# Redesigning a minibinder against bacterial dUTP diphosphatase

The target is a bacterial dUTP diphosphatase.

Target sequence: MRKVAKFSKVSFEQFVEDCKGILGDVYIENKMEYLSEKYKNINIPKRSTACSAGHDISTPFNIKMTPHQSITIPTGLRCEMDRDYVMLIFPRSSLGIKKGMTIANTVPVVDADYTYADNEGHIFICIKNNGEDMLELEEGDKIVQAVFVPFGVADEEEITTERTGGIGSTGK

Starting binder sequence: SEEREERKRELLERGEERVRRVVERFGDDDDIAYLNARSETEDLKEEARELGIVEEFQERLAEILLSR

Backbone model:
């Protein structure tokens, strides 16, 4: 099988910055040791078997969600990939089928140049509980899976726009 | 103006109420309280910016989360 991508962590500084959200510096400055432990425990995604297409992405946080609630998870992860590939993100089938978990933008499309965004390509996952019961997950649980797909483009003469923003994230 | 100060007060109260509900429901776990407080209040960020009270808003919400 061809290897076309490499997962890594964003810098700790980027992880902290993206975890601030509306809660800001006061909350985060009081939680630096806590975030440091979260960051150390972030696992690089890997496939379950040698023939699996999906690379499992884990949550750094314990999760508890009531029915119909949405939350955004800063994964602490980034991904470099060959420019002729795209990363597609899907729910883990057990969570989708048994628990009614969905991804808010259905199938996130992560472009190869997202890794150059100002947030270092920080991958955020927004999940929704469409089930009838409380959705509970623990730190380290696999929540979604990433698949790398070769793609074609429509006929255009020039595209010179460069990515700078954190498109595909809901943390900002 | 008095209307602008009223809008600020109403926004602060709204944000605080949401975070208190999160703490009441999920206050036993730092992760769960954090993610839910962030999720429940992120839509208020733009209005806080328009009113020039982002820092005060952040401090009020953080105090509730940190005091649990």

All structures and binding outcomes described here are computed predictions, not measurements.

## Trial 1: F26Q, D30M, R38Y

In the starting binder, Phe26 rests on target Lys64, Asp30 forms a salt bridge with target Lys31, and Arg38 hydrogen-bonds to the backbone of target Asp18. Changing all three is predicted to impair binding severely, so the starting design remains the incumbent.

Gln26 bonds to the backbone of target Lys64 and Tyr38 meets target Ile22, while Met30 lies against target Lys31 without pairing with its charge. The lost salt bridge is a plausible cost, though this trial cannot separate the changes.

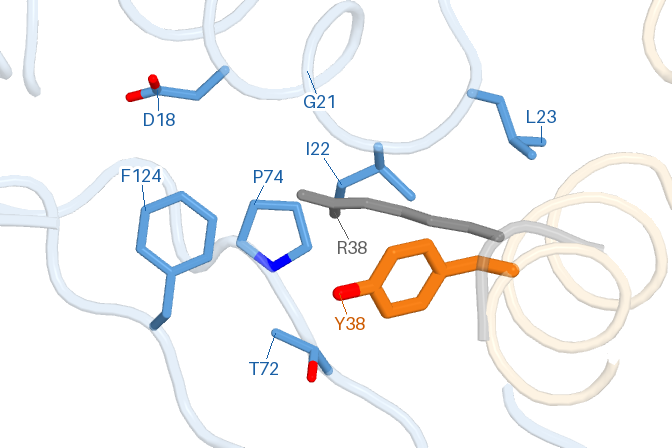
R38Y is shown near target Asp18, Ile22 and Thr72, with the old side chain gray, the new one orange and target residues blue. These views use one predicted model apiece and draw its polar contacts as dashes; a bond that most other predictions lack is treated as absent in the text.

## Trial 2: D29Y, E42Q

The binder's loop residue Asp29 hydrogen-bonds to target Asn62, and Glu42 in helix 2 grazes target Gly21 and Ile22. Predicted binding is greatly reduced, and the pair is dropped.

Tyr29 only brushes target Lys64, and Gln42 finds no lasting partner. A bulky ring may fit the loop poorly, or removing negative charge may matter.

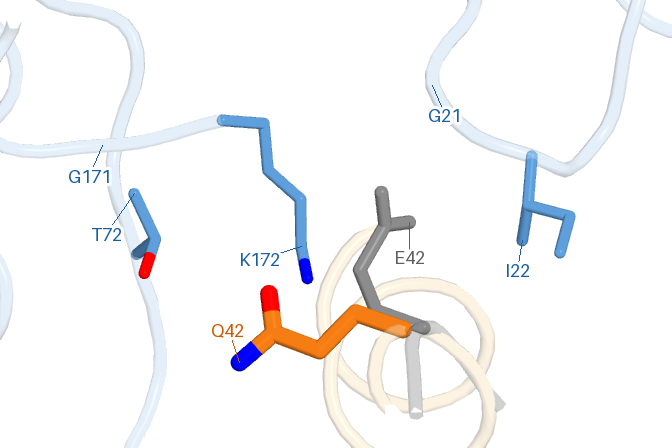
E42Q is shown with target Gly21, Ile22 and Thr72.

## Trial 3: I32L, Y34G, L35M

Along binder helix 2, Ile32 covers target Asn62 to Lys64, Tyr34 sits among target Cys19, Leu23, Tyr27 and Phe61, and Leu35 contacts target Phe61 and Ile71. The variant is expected to be a much weaker binder and is discarded.

Leu32 keeps only target Ile63, Met35 keeps only target Ile71, and Gly34 hardly reaches the target. Glycine probably leaves a cavity and loosens the helix, but all three positions lose packing.

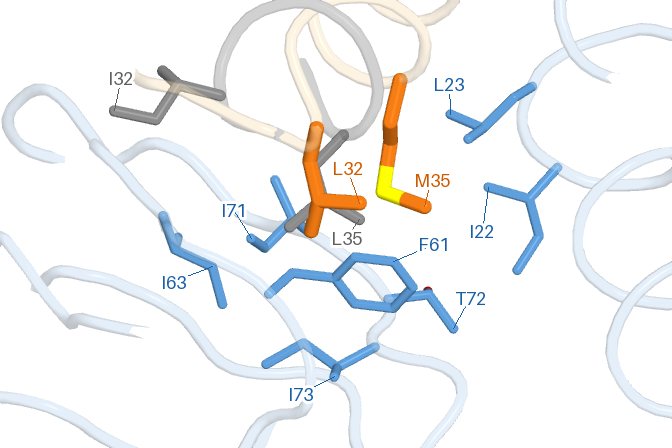
L35M and I32L are shown with target Phe61, Ile63 and Ile71.

## Trial 4: L35Q

Binder Leu35, nestled against target Phe61 and Ile71, now changes alone. Glutamine is expected to hurt binding badly, and the incumbent stands.

Gln35 still touches target Phe61 but loses target Ile71, and binder Tyr34 also parts from target Phe61. A polar amide probably suits this hydrophobic patch less well than leucine's branched hydrocarbon tip.

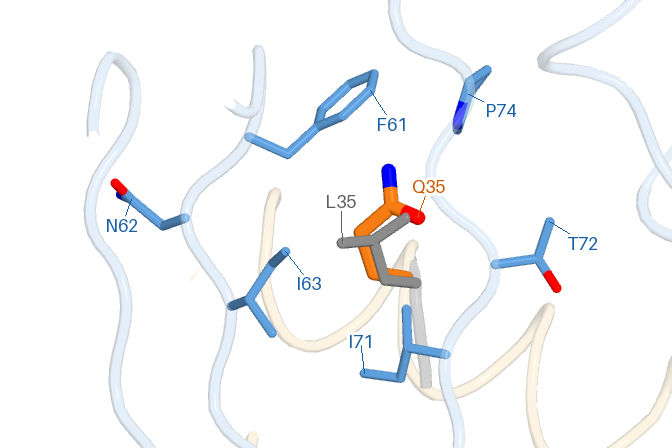
L35Q is shown with target Phe61, Ile63 and Ile71.

## Trial 5: Y34F, Q58F

Binder Tyr34 hydrogen-bonds to the backbone of target Cys19 from a largely nonpolar pocket, and Gln58 in helix 3 lies on target Leu23 and Gly24. The pair is predicted to improve binding, and this design becomes the incumbent.

Phe34 gives up the hydrogen bond and target Tyr27, but keeps target Cys19, Leu23 and Phe61. Both new rings reach target Ile22. Better burial of the surface around target Ile22 and Leu23 likely explains the gain, although neither change is tested alone.

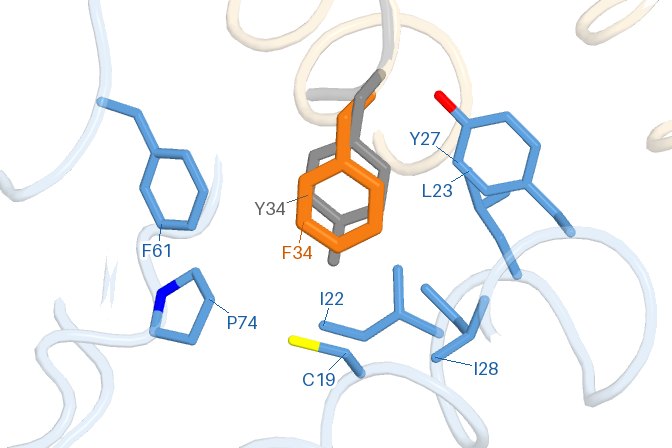
Y34F is shown among target Cys19, Ile22, Leu23 and Phe61.

## Trial 6: I32V, E59Q, L66Y

Binder Ile32 spans target Asn62 to Lys64, Glu59 skims target Val26, and Leu66 leans on target Tyr27 and Asn30. Predicted binding is reduced, so none of the changes is kept.

Val32 and Gln59 retain the same neighbours, whereas Tyr66 shifts to target Lys31. That displacement is the most visible candidate for the loss.

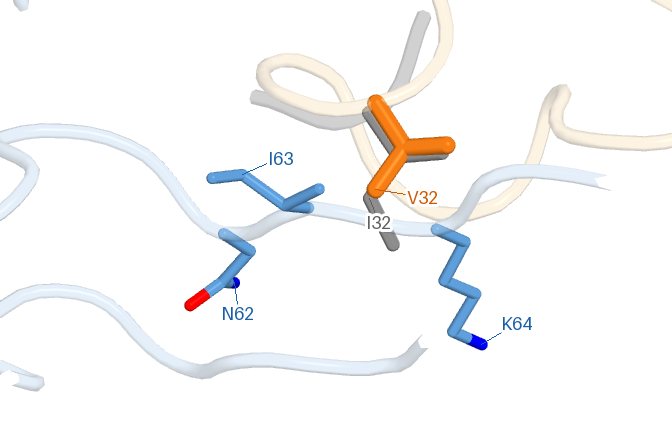
I32V is shown beside target Asn62, Ile63 and Lys64.

## Trial 7: L35I, L66A

Binder Leu35 contacts target Phe61 and Ile71, while Leu66 contacts target Tyr27 and Asn30. Together the changes are predicted to be strongly deleterious, and both leucines stay.

Ile35 holds the same partners, but Ala66 makes no stable contact. Alanine is probably too short to support this end of helix 3, and the β-branched isoleucine may also sit less comfortably in helix 2.

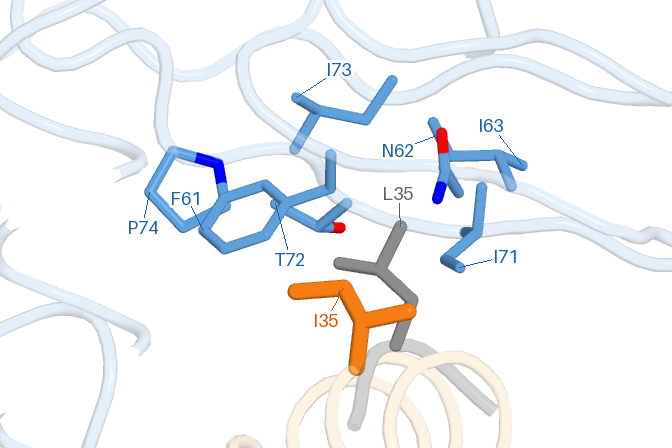
L35I is shown with target Phe61, Ile63 and Ile71.

## Trial 8: D30M

Binder Asp30 pairs with target Lys31 and rests against target Tyr34. Methionine here is predicted to impair binding sharply, leaving the incumbent in place.

Met30 touches both target residues but cannot form the salt bridge. Nonpolar contact seems a poor substitute for the charge pair, which may also account for part of the loss in trial 1.

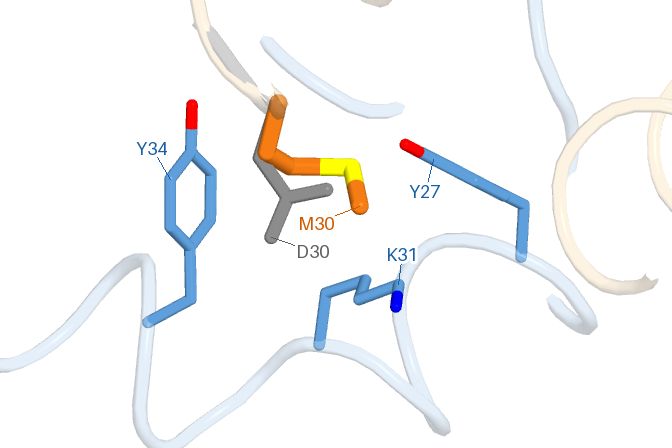
D30M is shown with target Tyr27, Lys31 and Tyr34.

## Trial 9: F26Q, L35N, F58Y

Binder Phe26 lies on target Lys64, Leu35 on target Phe61 and Ile71, and Phe58 on target Ile22 to Gly24. A far weaker binder is expected, and the variant is set aside.

Gln26 makes only glancing contact, Asn35 trades its packing for a bond to the backbone of target Asn62, and Tyr58 loses target Ile22. As in trial 4, adding polarity at hydrophobic contacts appears costly.

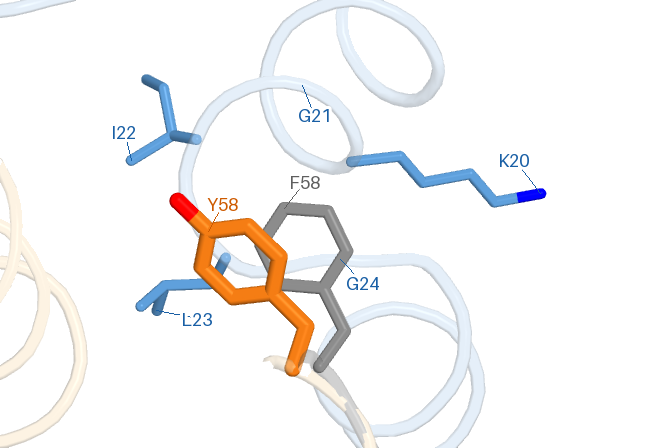
F58Y is shown with target Ile22, Leu23 and Gly24.

## Trial 10: I32Q

Binder Ile32 lies across target Asn62, Ile63 and Lys64, where a loop runs into a strand. Glutamine is expected to help binding and joins the incumbent.

Gln32 stays against target Ile63 and Lys64 and adds hydrogen bonds to the backbone of target Asn62 and Lys64. An amide can both donate and accept, so it probably satisfies backbone groups that isoleucine can only cover.

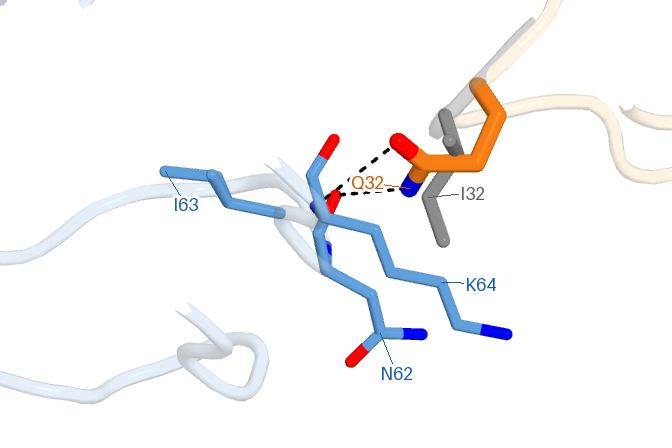
I32Q is shown beside target Asn62, Ile63 and Lys64.

## Trial 11: L66F

Near the end of binder helix 3, Leu66 meets target Tyr27 and Asn30. With phenylalanine, predicted binding is much reduced, so leucine is retained.

Phe66 keeps only target Asn30, and binder Phe34 loses target Ile22, Leu23 and Pro74 while gaining target Tyr27. The ring may shift how the whole binder sits. Taken with the tyrosine and alanine variants, this suggests a site fitted to leucine's size and shape.

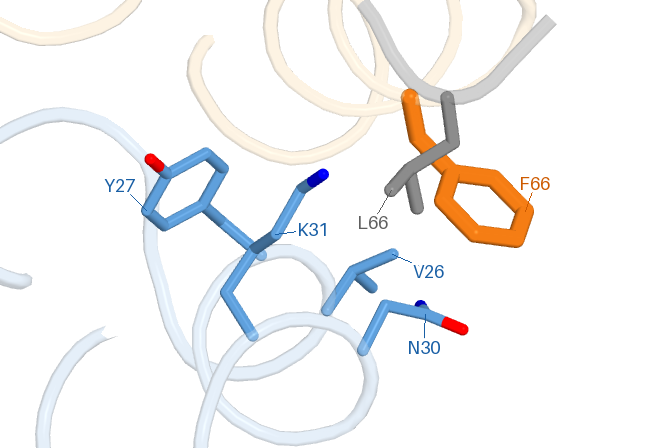
L66F is shown with target Tyr27, Asn30 and Lys31.

## Trial 12: D31E, F58W

Binder Asp31 forms a salt bridge with target Lys38, hydrogen-bonds to target Tyr34 and Asn62, and touches target Phe61. Binder Phe58 covers target Ile22 to Gly24. Enlarging both is expected to hurt binding substantially, and neither change is kept.

Glu31 preserves the salt bridge but loses the bond to target Tyr34 and the contact with target Phe61. Trp58 keeps the same neighbours, while binder Phe34 loses target Ile22 and Pro74. Extra length or bulk may disturb a close fit even when the chemistry is conserved.

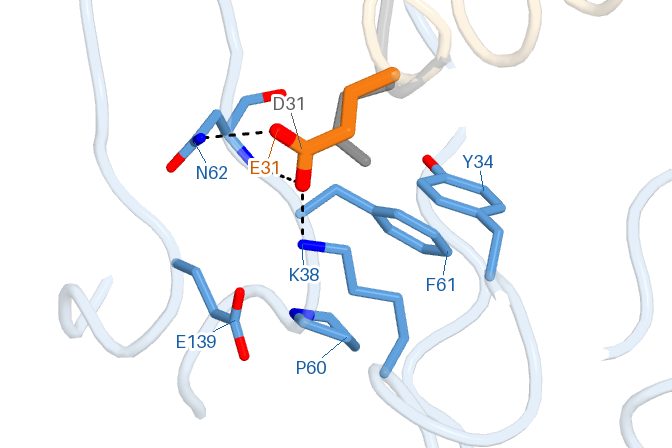
D31E is shown with target Tyr34, Lys38, Phe61 and Asn62.

## Trial 13: D30Q, Q32W

Binder Asp30 pairs with target Lys31, and Gln32 bonds to the backbone of target Asn62 and Lys64. The combination is predicted to be highly deleterious, and the incumbent holds.

Gln30 offers target Lys31 a hydrogen bond in place of the salt bridge. Trp32 lies on target Ile63 and Lys64 without the backbone bonds. Either polar loss could explain the result.

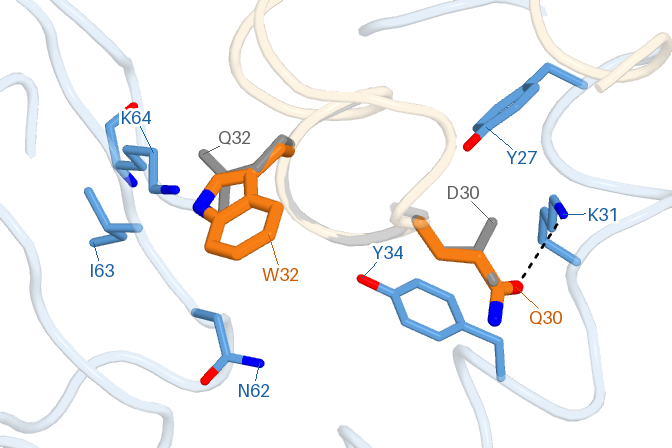
Q32W and D30Q are shown with target Lys31, Tyr34 and Asn62 to Lys64.

## Trial 14: F34Y, F58Q

Binder Phe34 sits among target Cys19, Ile22, Leu23, Ile28, Phe61 and Pro74, and Phe58 covers target Ile22 to Gly24. Restoring the starting residues is predicted to impair binding, so both phenylalanines remain.

Tyr34 and Gln58 bond to the backbone of target Cys19 and Ile22, respectively, but neither packs against target Ile22. Binder Tyr34 also loses target Ile28 and Pro74. As in trial 5, nonpolar coverage seems worth more here than hydrogen bonds.

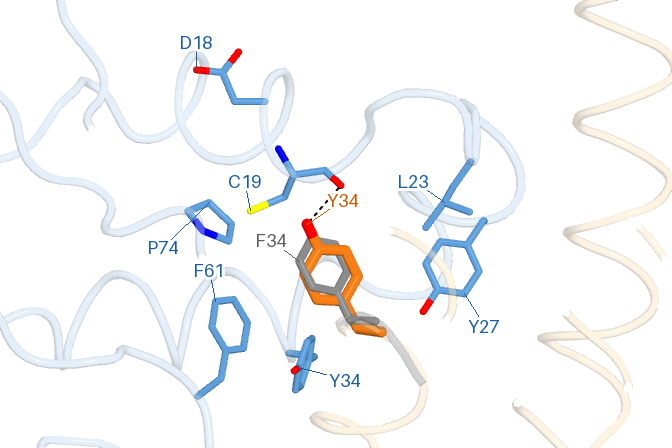
F34Y is shown among target Cys19, Leu23, Phe61 and Pro74.

## Trial 15: F26Y, R38H, K45I

In the incumbent, Phe26 has no persistent target contact, Arg38 touches target Ile22 and bonds to target Thr72, and Lys45 bonds to the backbone of target Gly21. Predicted binding is improved, and all three changes are carried forward.

Tyr26 settles on target Lys64, His38 lies against target Ile22 and Leu23, and Ile45 just grazes target Ile22. Binder Leu35 gains target Ile63, and binder Asn36 bonds to the backbone of target Lys64. Helix 2 may seat more snugly, but no single change can be credited.

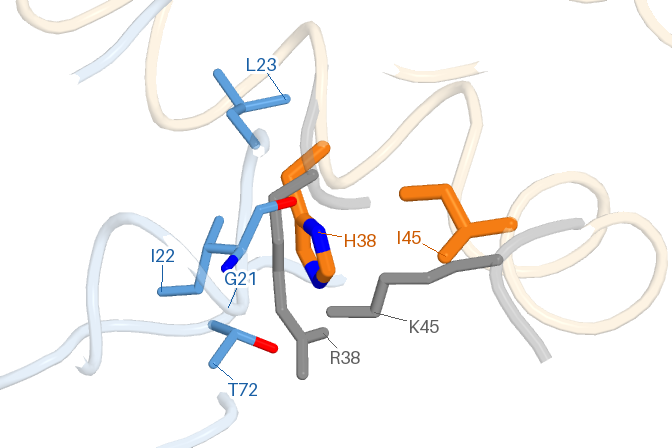
R38H and K45I are shown with target Gly21, Ile22, Leu23 and Thr72.

## Trial 16: Q32D, H38Y

Binder Gln32 bonds to the backbone of target Asn62 and Lys64, and His38 contacts target Ile22 and Leu23. This variant is expected to be a much weaker binder and is not adopted.

Asp32 scarcely reaches target Lys64, and Tyr38 keeps only target Ile22. Aspartate is shorter than glutamine and lacks its donor group, which likely costs the backbone bonds. Tyrosine at binder position 38, also present in trial 1, may contribute.

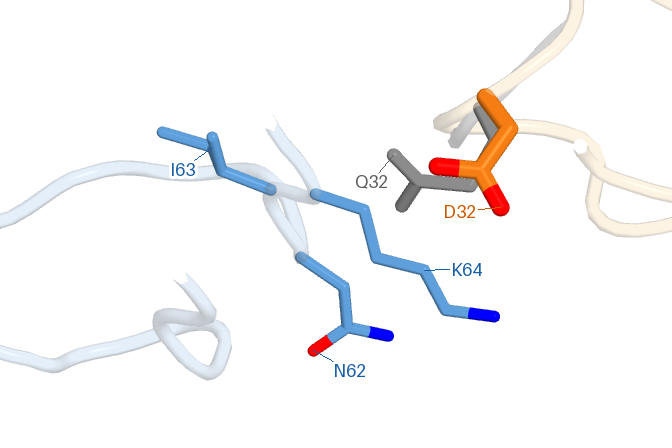
Q32D is shown beside target Asn62, Ile63 and Lys64.

## Trial 17: R25Y, F58M, L66F

Binder Arg25 brushes target Thr66, Phe58 covers target Ile22 to Gly24, and Leu66 meets target Tyr27 and Asn30. The changes are predicted to impair binding severely, and the incumbent is kept.

The variant cannot be placed reliably on the target, so contacts offer no explanation. L66F is a suspect, given its effect alone in trial 11.

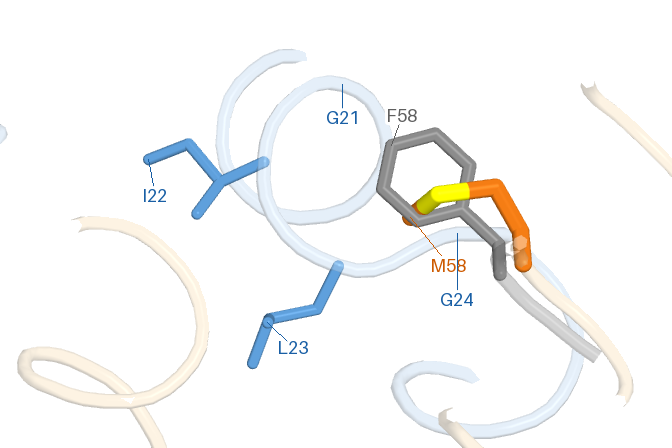
F58M is shown with target Ile22, Leu23 and Gly24.

## The resulting design and what the target favors

The best design comes from trial 15 and carries F26Y, I32Q, Y34F, R38H, K45I and Q58F. It is expected to be a much stronger binder than the starting design, and its interface is modelled with confidence.

Final binder sequence: SEEREERKRELLERGEERVRRVVERYGDDDDQAFLNAHSETEDLIEEARELGIVEEFFERLAEILLSR

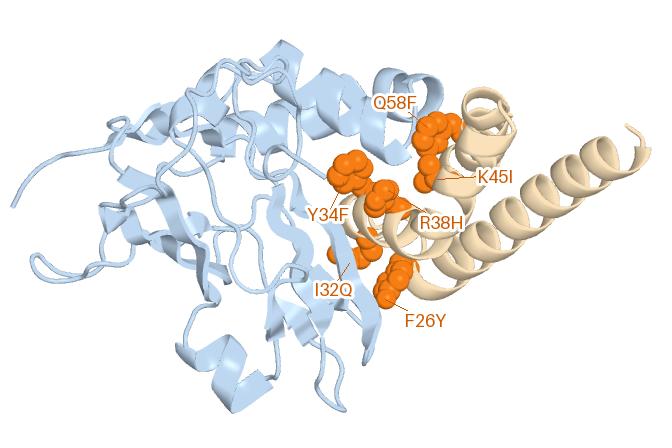
The final complex is shown with the target pale blue, the binder pale orange and side chains that differ from the start as orange spheres.

The predictions favor a hydrophobic centre built from binder helices 2 and 3. Phenylalanines at binder positions 34 and 58 cover target Ile22 and Leu23, Leu35 rests on target Phe61 and Ile63, and Leu66 fits against target Tyr27 and Asn30.

Around this centre, they favor closely matched polar side chains. Aspartates at binder positions 30 and 31 pair with target Lys31 and Lys38, and glutamine at 32 reaches the backbone of target Asn62 and Lys64. Binder Tyr26, His38 and Ile45 are supported only as a group.

The clearest things to avoid, each predicted from a single change, are a polar amide at binder position 35, a nonpolar replacement for Asp30, and an aromatic ring at 66. Combined changes also argue, less directly, against lengthening binder Asp31, giving up the amide at 32, removing the ring at 34, or making 34 and 58 more polar.